How can a small helical protein grip a surface that is partly oily and partly charged? The target, coiled-coil-helix-coiled-coil-helix domain-containing protein 7 from Blattoidea, presents aromatic and aliphatic side chains among amides, acids and bases. A binder must cover the nonpolar atoms without stranding the polar ones.

Target sequence: MFNGSYGYEEPKSKEERDEFRNKLRQHKNEINNPCIKENDMVFKCLENNNYQHDKCTDYFQNYNSCKTFWGKIRAERRQQGKVPHLPPLEEREKIRAHYVTSKKSANT

Starting binder, a 76-residue minibinder: SLNSGNYTPEEKRGINAFFEQQVQELINDVKSGELDKEEGRDAFEDLKQRMVAAMGNIPKSEELRALLRELRALLQ

Co-folded model of the target and the binder:
């Protein structure tokens, strides 16, 4: 009966199972945290600079600006009765790009 | 002081403020229902790992400790 092909389920090591769960968690967190990339940049900078905060100030500011921005968007959507308060993933990049483009146009 | 290899009090406060903000935002997301408890626990697990890595030499502020206690209670 067991021919080692279709329907066969390979054993997974504890390490492989843990890695799979970590990837799933990371993907869920990317969906739920619009500033995950900015957050990663801060952590990488700190790890690379032995916690010398003054070498990572721009990264901290970038992360803080990201969180403030999406906080404003969520607050606005909550006030308008829109759900979800955090916009769908595909709209986030467009929304962020629009603010960057509008800021440059205003300075022209 | 910038390249001494020692962390200034301002640098220690800066990284603590950073994590205070991250923990507070996660608390807000769970309280508002933007994240359910499972999603909150997933985010918290990643945040804890990053806090340990980033703050190994830097003691947690009293405010950060209080926020972590609040978040743990919220996620129970």
């Amino acid at each position: 009966m067991f021919n080692g092909s279709y329907g066969y389920e390979e054993p997974k090591s504890k390490e492989e199972r843990d890695e799979f769960r970590n990837k799933l968690r990371q993907h869920k967190n990317e969906i739920n945290n619009p500033c995950i990339k900015e957050n990663d940049m801060v952590f990488k900078c700190l790890e690379n600079n032995n916690y010398q905060h003054d070498k990572c100030t721009d990264y901290f500011q970038n992360y803080n600006s990201c969180k403030t921005f999406w906080g404003k968007i969520r607050a606005e959507r909550r006030q308008q009765g829109k759900v979800p308060h955090l916009p769908p993933l595909e709209e986030r990049e467009k929304i962020r790009a629009h603010y960057v483009t509008s800021k440059k146009s205003a300075n022209t | 002081s910038l390249n001494s290899g020692n962390y200034t009090p301002e640098e220690k406060r800066g990284i603590n403020a950073f994590f205070e903000q991250q923990v507070q935002e996660l608390i807000n997301d769970v309280k508002s229902g933007e994240l359910d408890k499972e999603e909150g626990r997933d985010a918290f697990e990643d945040l804890k790992q990053r806090m340990v890595a980033a703050m190994g030499n830097i003691p947690k502020s009293e405010e950060l400790r209080a926020l972590l206690r609040e978040l743990r209670a919220l996620l129970q």

Every structure and binding effect here comes from computer prediction, not measurement. Each trial mutates the parent, the best binder so far.

What does Asp42Ile do in the binder's second helix? Prediction: binding is much weaker. Asp42 lies against target Arg25, forms a salt bridge with target Lys28 and hydrogen-bonds through its backbone to target Asn29. With isoleucine, the model cannot place the binder reliably, so this parent may depend on that charge pair.

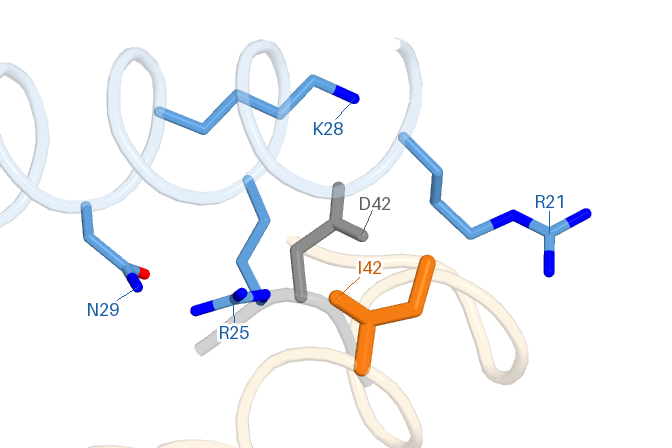
Asp42Ile near target Arg21, Arg25, Lys28 and Asn29, with the old side chain gray, the new one orange and target residues blue. Dashes in these pictures mark polar contacts in a single prediction; the text goes by what most predictions agree on, which may be fewer bonds.

How does Leu35Phe fare in the loop between the first two helices? Prediction: it underperforms in silico. Leucine rests against target Asn32, whereas the phenylalanine variant has no dependable binding position. The rigid ring may be too bulky here.

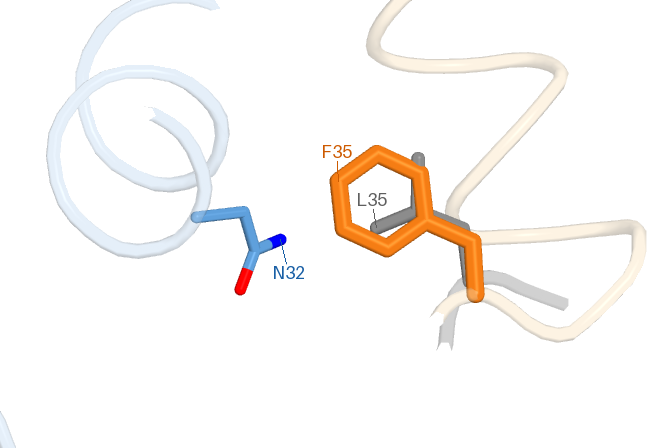
Leu35Phe beside target Asn32.

What follows from Gln22Arg in the first helix? Prediction: it comes out ahead and becomes the parent. Like glutamine, arginine hydrogen-bonds to target Asn39 and leans on target Tyr63, while binder Ala54 moves from target Phe43 to Tyr51. Arginine's flat, charged tip may suit the amide and ring better, though the unchanged partners leave this uncertain.

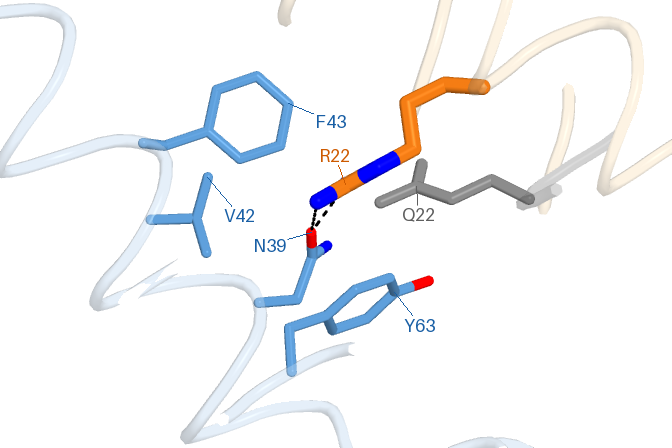
Gln22Arg with target Asn39, Val42, Phe43 and Tyr63.

And Arg50His, in the second helix? Prediction: the variant falls far behind. Histidine retains arginine's contact with target Phe43 but loses the salt bridge to target Asp40. Shorter and mostly neutral, it probably cannot satisfy that acid.

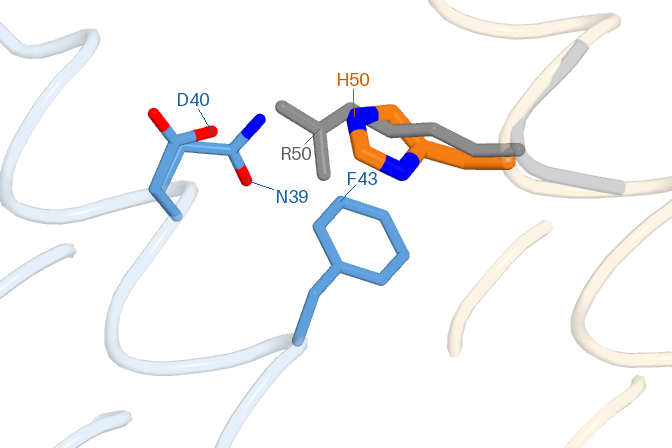
Arg50His with target Asn39, Asp40 and Phe43.

Does Tyr7Leu matter, in the loop before the first helix? Prediction: binding is weaker. Both side chains touch target Asn50, so the contacts do not explain the loss.

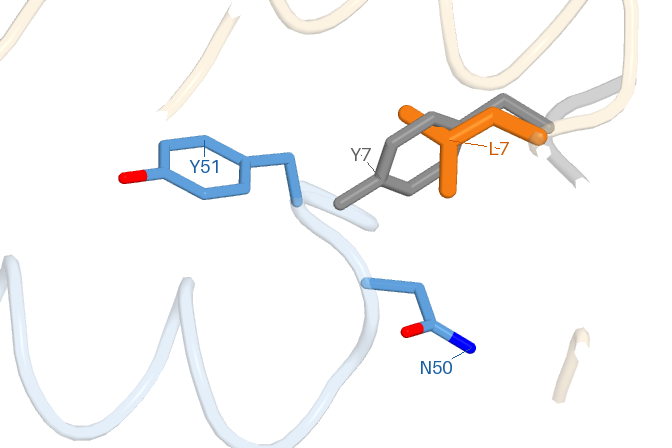
Tyr7Leu near target Asn50 and Tyr51.

What happens with Arg22Gly? Prediction: it underperforms heavily in silico. Glycine gives up target Asn39 and Tyr63. Binder Arg50 picks up a hydrogen bond to Asn39, but binder Phe19 leaves target Phe43 and binder Glu34 loses its salt bridge to target Arg74. A long polar side chain seems to brace this region, and glycine may also loosen the helix.

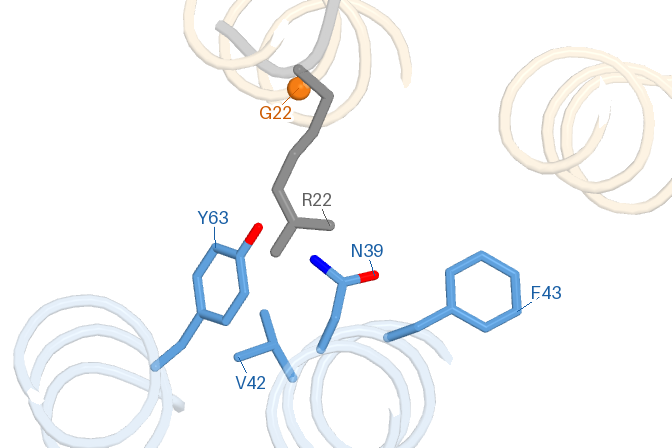
Arg22Gly with target Asn39, Val42, Phe43 and Tyr63.

Where does Phe18Met, in the first helix, leave the design? Prediction: behind the parent. Phenylalanine nestles among target Val42, Phe43, Leu46, Tyr51 and Phe60, and methionine no longer reaches Val42 or Tyr51. A slender, flexible chain probably fills this hydrophobic patch less well.

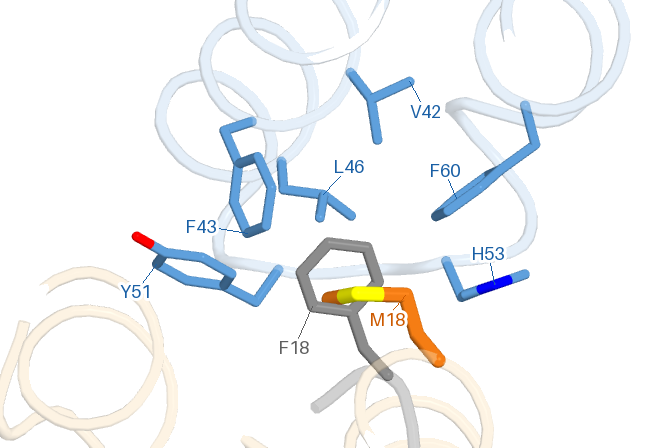
Phe18Met among target Val42, Phe43, Leu46, Tyr51, His53 and Phe60.

What is the effect of Glu39Arg in the second helix? Prediction: binding is far weaker. Glutamate sits against target Asn32, and with arginine no trustworthy complex emerges. Added positive charge may be unwelcome near a target face rich in lysine and arginine.

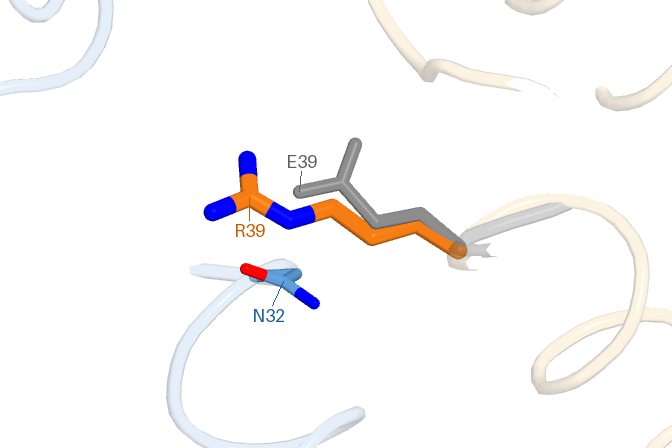
Glu39Arg, overlaid on the parent's pose, beside target Asn32.

How about Asp29Glu in the first helix? Prediction: essentially no change, so the parent stays. Either acid pairs with target Lys67, suggesting some freedom in length. Elsewhere, gains and losses appear to cancel: binder Glu39 acquires a salt bridge to target Arg74, while binder Glu34 loses its bridges to target Arg74 and Arg78.

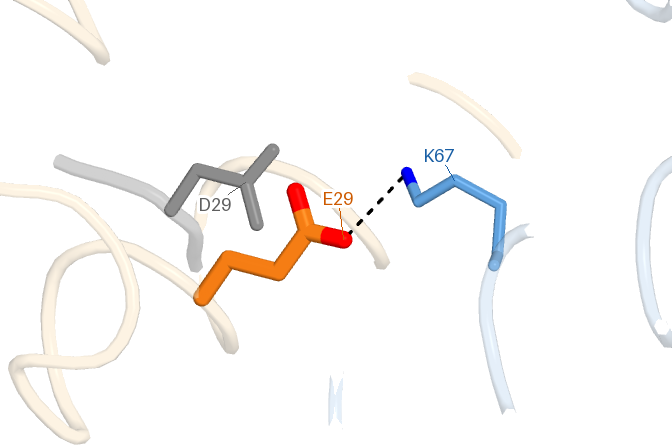
Asp29Glu beside target Lys67.

What does Arg50Tyr bring? Prediction: it trails the parent by a wide margin. Arginine spans target Asp40 and Phe43, but the tyrosine variant cannot be docked with confidence. As with histidine, a ring seems a poor substitute for a long, positive side chain.

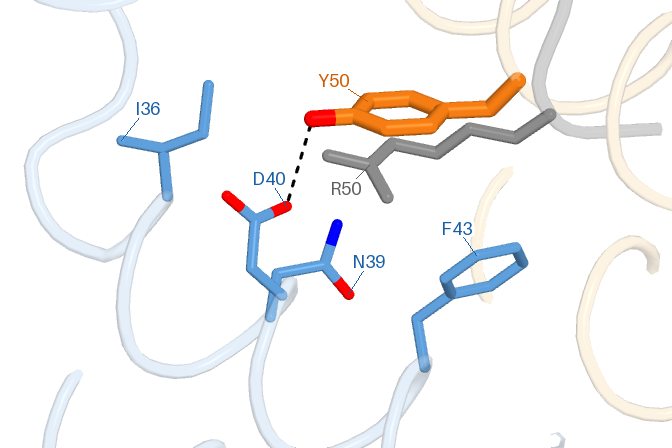
Arg50Tyr with target Ile36, Asn39, Asp40 and Phe43.

What comes of Gly14Arg in the first helix? Prediction: it outperforms the parent in silico and is carried forward. Glycine offers only a backbone hydrogen bond to target His53. Arginine keeps that, adds a bond to the backbone of target Asn50, and lies along target Tyr51 and Gln52. Its reach into this loop plausibly explains the gain. The whole binder also shifts, with its Tyr7 leaving target Asn50 and its Asp42 gaining a hydrogen bond to target Asn32.

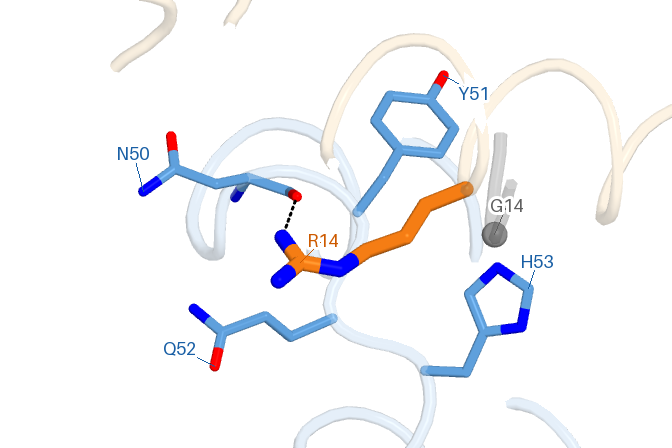
Gly14Arg with target Asn50, Tyr51, Gln52 and His53.

Does Gln24Arg, in the same helix, make a difference? Prediction: it finishes about level and is not kept. Neither residue makes lasting contact with the target, so the new charge presumably has nothing to pair with.

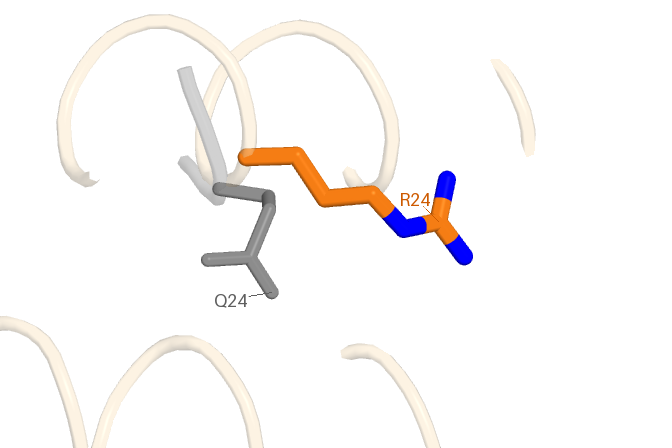
Gln24Arg, with no target residue close enough to draw.

What about Phe18Leu? Prediction: binding is about the same, and phenylalanine stays. Leucine lets go of target Val42 but holds target Phe43, Leu46, Tyr51 and Phe60 and adds His53. Unlike methionine, tried in an earlier parent, it preserves the Tyr51 contact. Covering the patch may matter more than being aromatic.

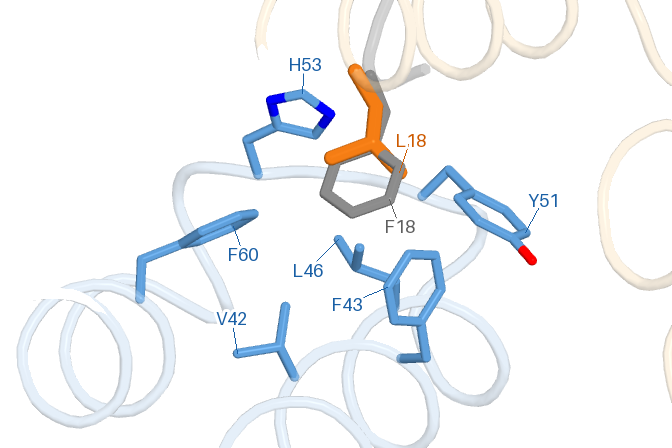
Phe18Leu among target Val42, Phe43, Leu46, Tyr51, His53 and Phe60.

How does Leu35Val compare? Prediction: roughly a tie, leaving the parent in place. Leucine now only grazes target Arg74 and Arg78, and valine just brushes Arg74. This marginal position seems to accept a smaller side chain, although the larger phenylalanine fared worse in the starting design.

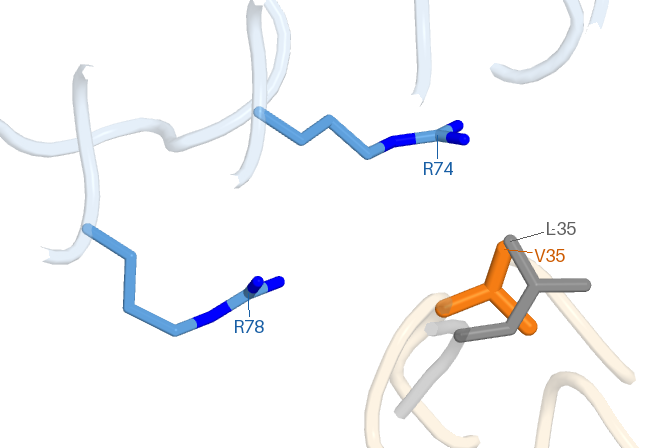
Leu35Val near target Arg74 and Arg78.

What does Asp42Ile do in the current parent? Prediction: binding is stronger, and this variant takes over. Isoleucine forfeits the salt bridge to target Lys28 and the hydrogen bond to target Asn32, yet stays snug against both. New links join binder Arg14 to the backbone of target Tyr51, binder Glu25 to target Lys67, and the backbone of binder Glu39 to target Asn32. The same mutation was very costly in the starting design. With Arg14 and Arg22 present and the pose shifted, the binder may no longer need this acid, leaving isoleucine free to cover the nonpolar stem of Lys28.

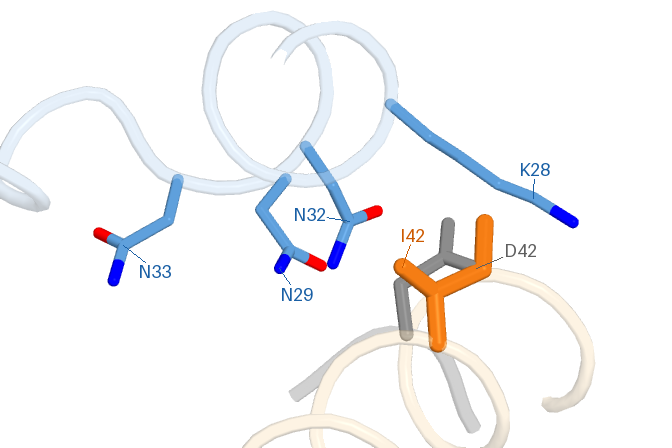
Asp42Ile with target Lys28, Asn29, Asn32 and Asn33.

What results from Glu34Lys in the connecting loop? Prediction: it comes out far behind and is dropped. Glutamate forms a salt bridge with target Arg74 and a backbone hydrogen bond to target Arg78, whereas lysine merely skims target Thr68. Repulsion from the arginines is a likely cause. Binder Phe18, Arg22 and Asp29 also lose their respective contacts with target Tyr51, Tyr63 and Lys67.

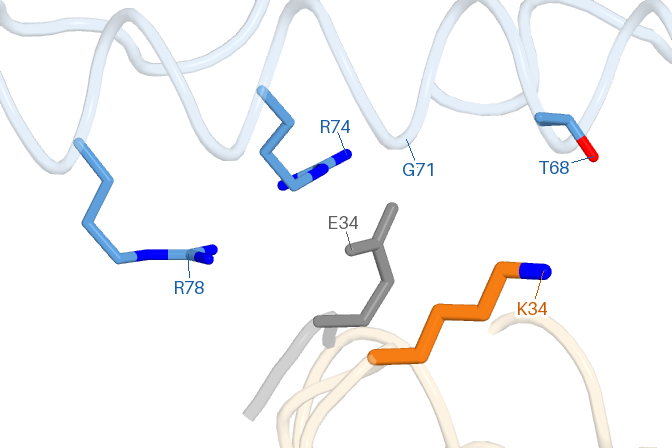
Glu34Lys with target Thr68, Gly71, Arg74 and Arg78.

The best design overall carries Gly14Arg + Gln22Arg + Asp42Ile. It far outperforms the start in silico, and its interface is modelled with confidence.

Final sequence: SLNSGNYTPEEKRRINAFFEQRVQELINDVKSGELDKEEGRIAFEDLKQRMVAAMGNIPKSEELRALLRELRALLQ

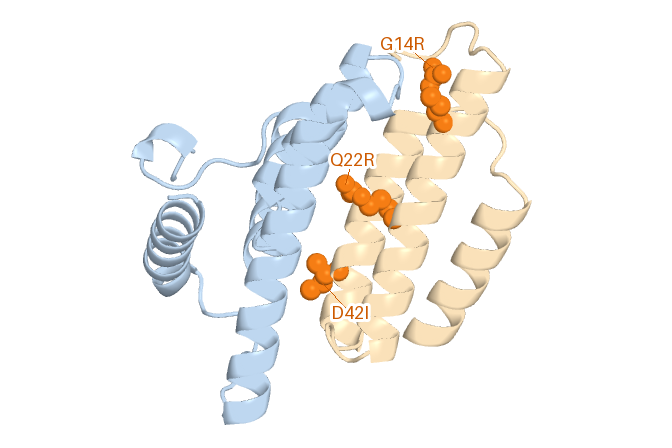
The final complex, with the target pale blue, the binder pale orange and side chains that differ from the start as orange spheres.

So what does this target want? The predictions favor a hydrophobic center, with phenylalanine or leucine at binder position 18 covering target Phe43, Leu46, Tyr51 and Phe60, flanked by binder Ile15 and Phe19. Around it they favor arginines: at binder position 14 for the target's Asn50 to Gln52 loop, at 22 for target Asn39 and Tyr63, and at 50 for target Asp40 and Phe43. Acids suit the target's basic edge, with binder Glu34 facing Arg74 and either acid at binder position 29 facing Lys67. Isoleucine at binder position 42 is favored only in the later, shifted pose.

On the binder, the predictions argue against positive charge at 34 or 39, histidine or tyrosine at 50, glycine at 22, methionine at 18 and, in the early designs where they were tried, phenylalanine at 35 and leucine at 7.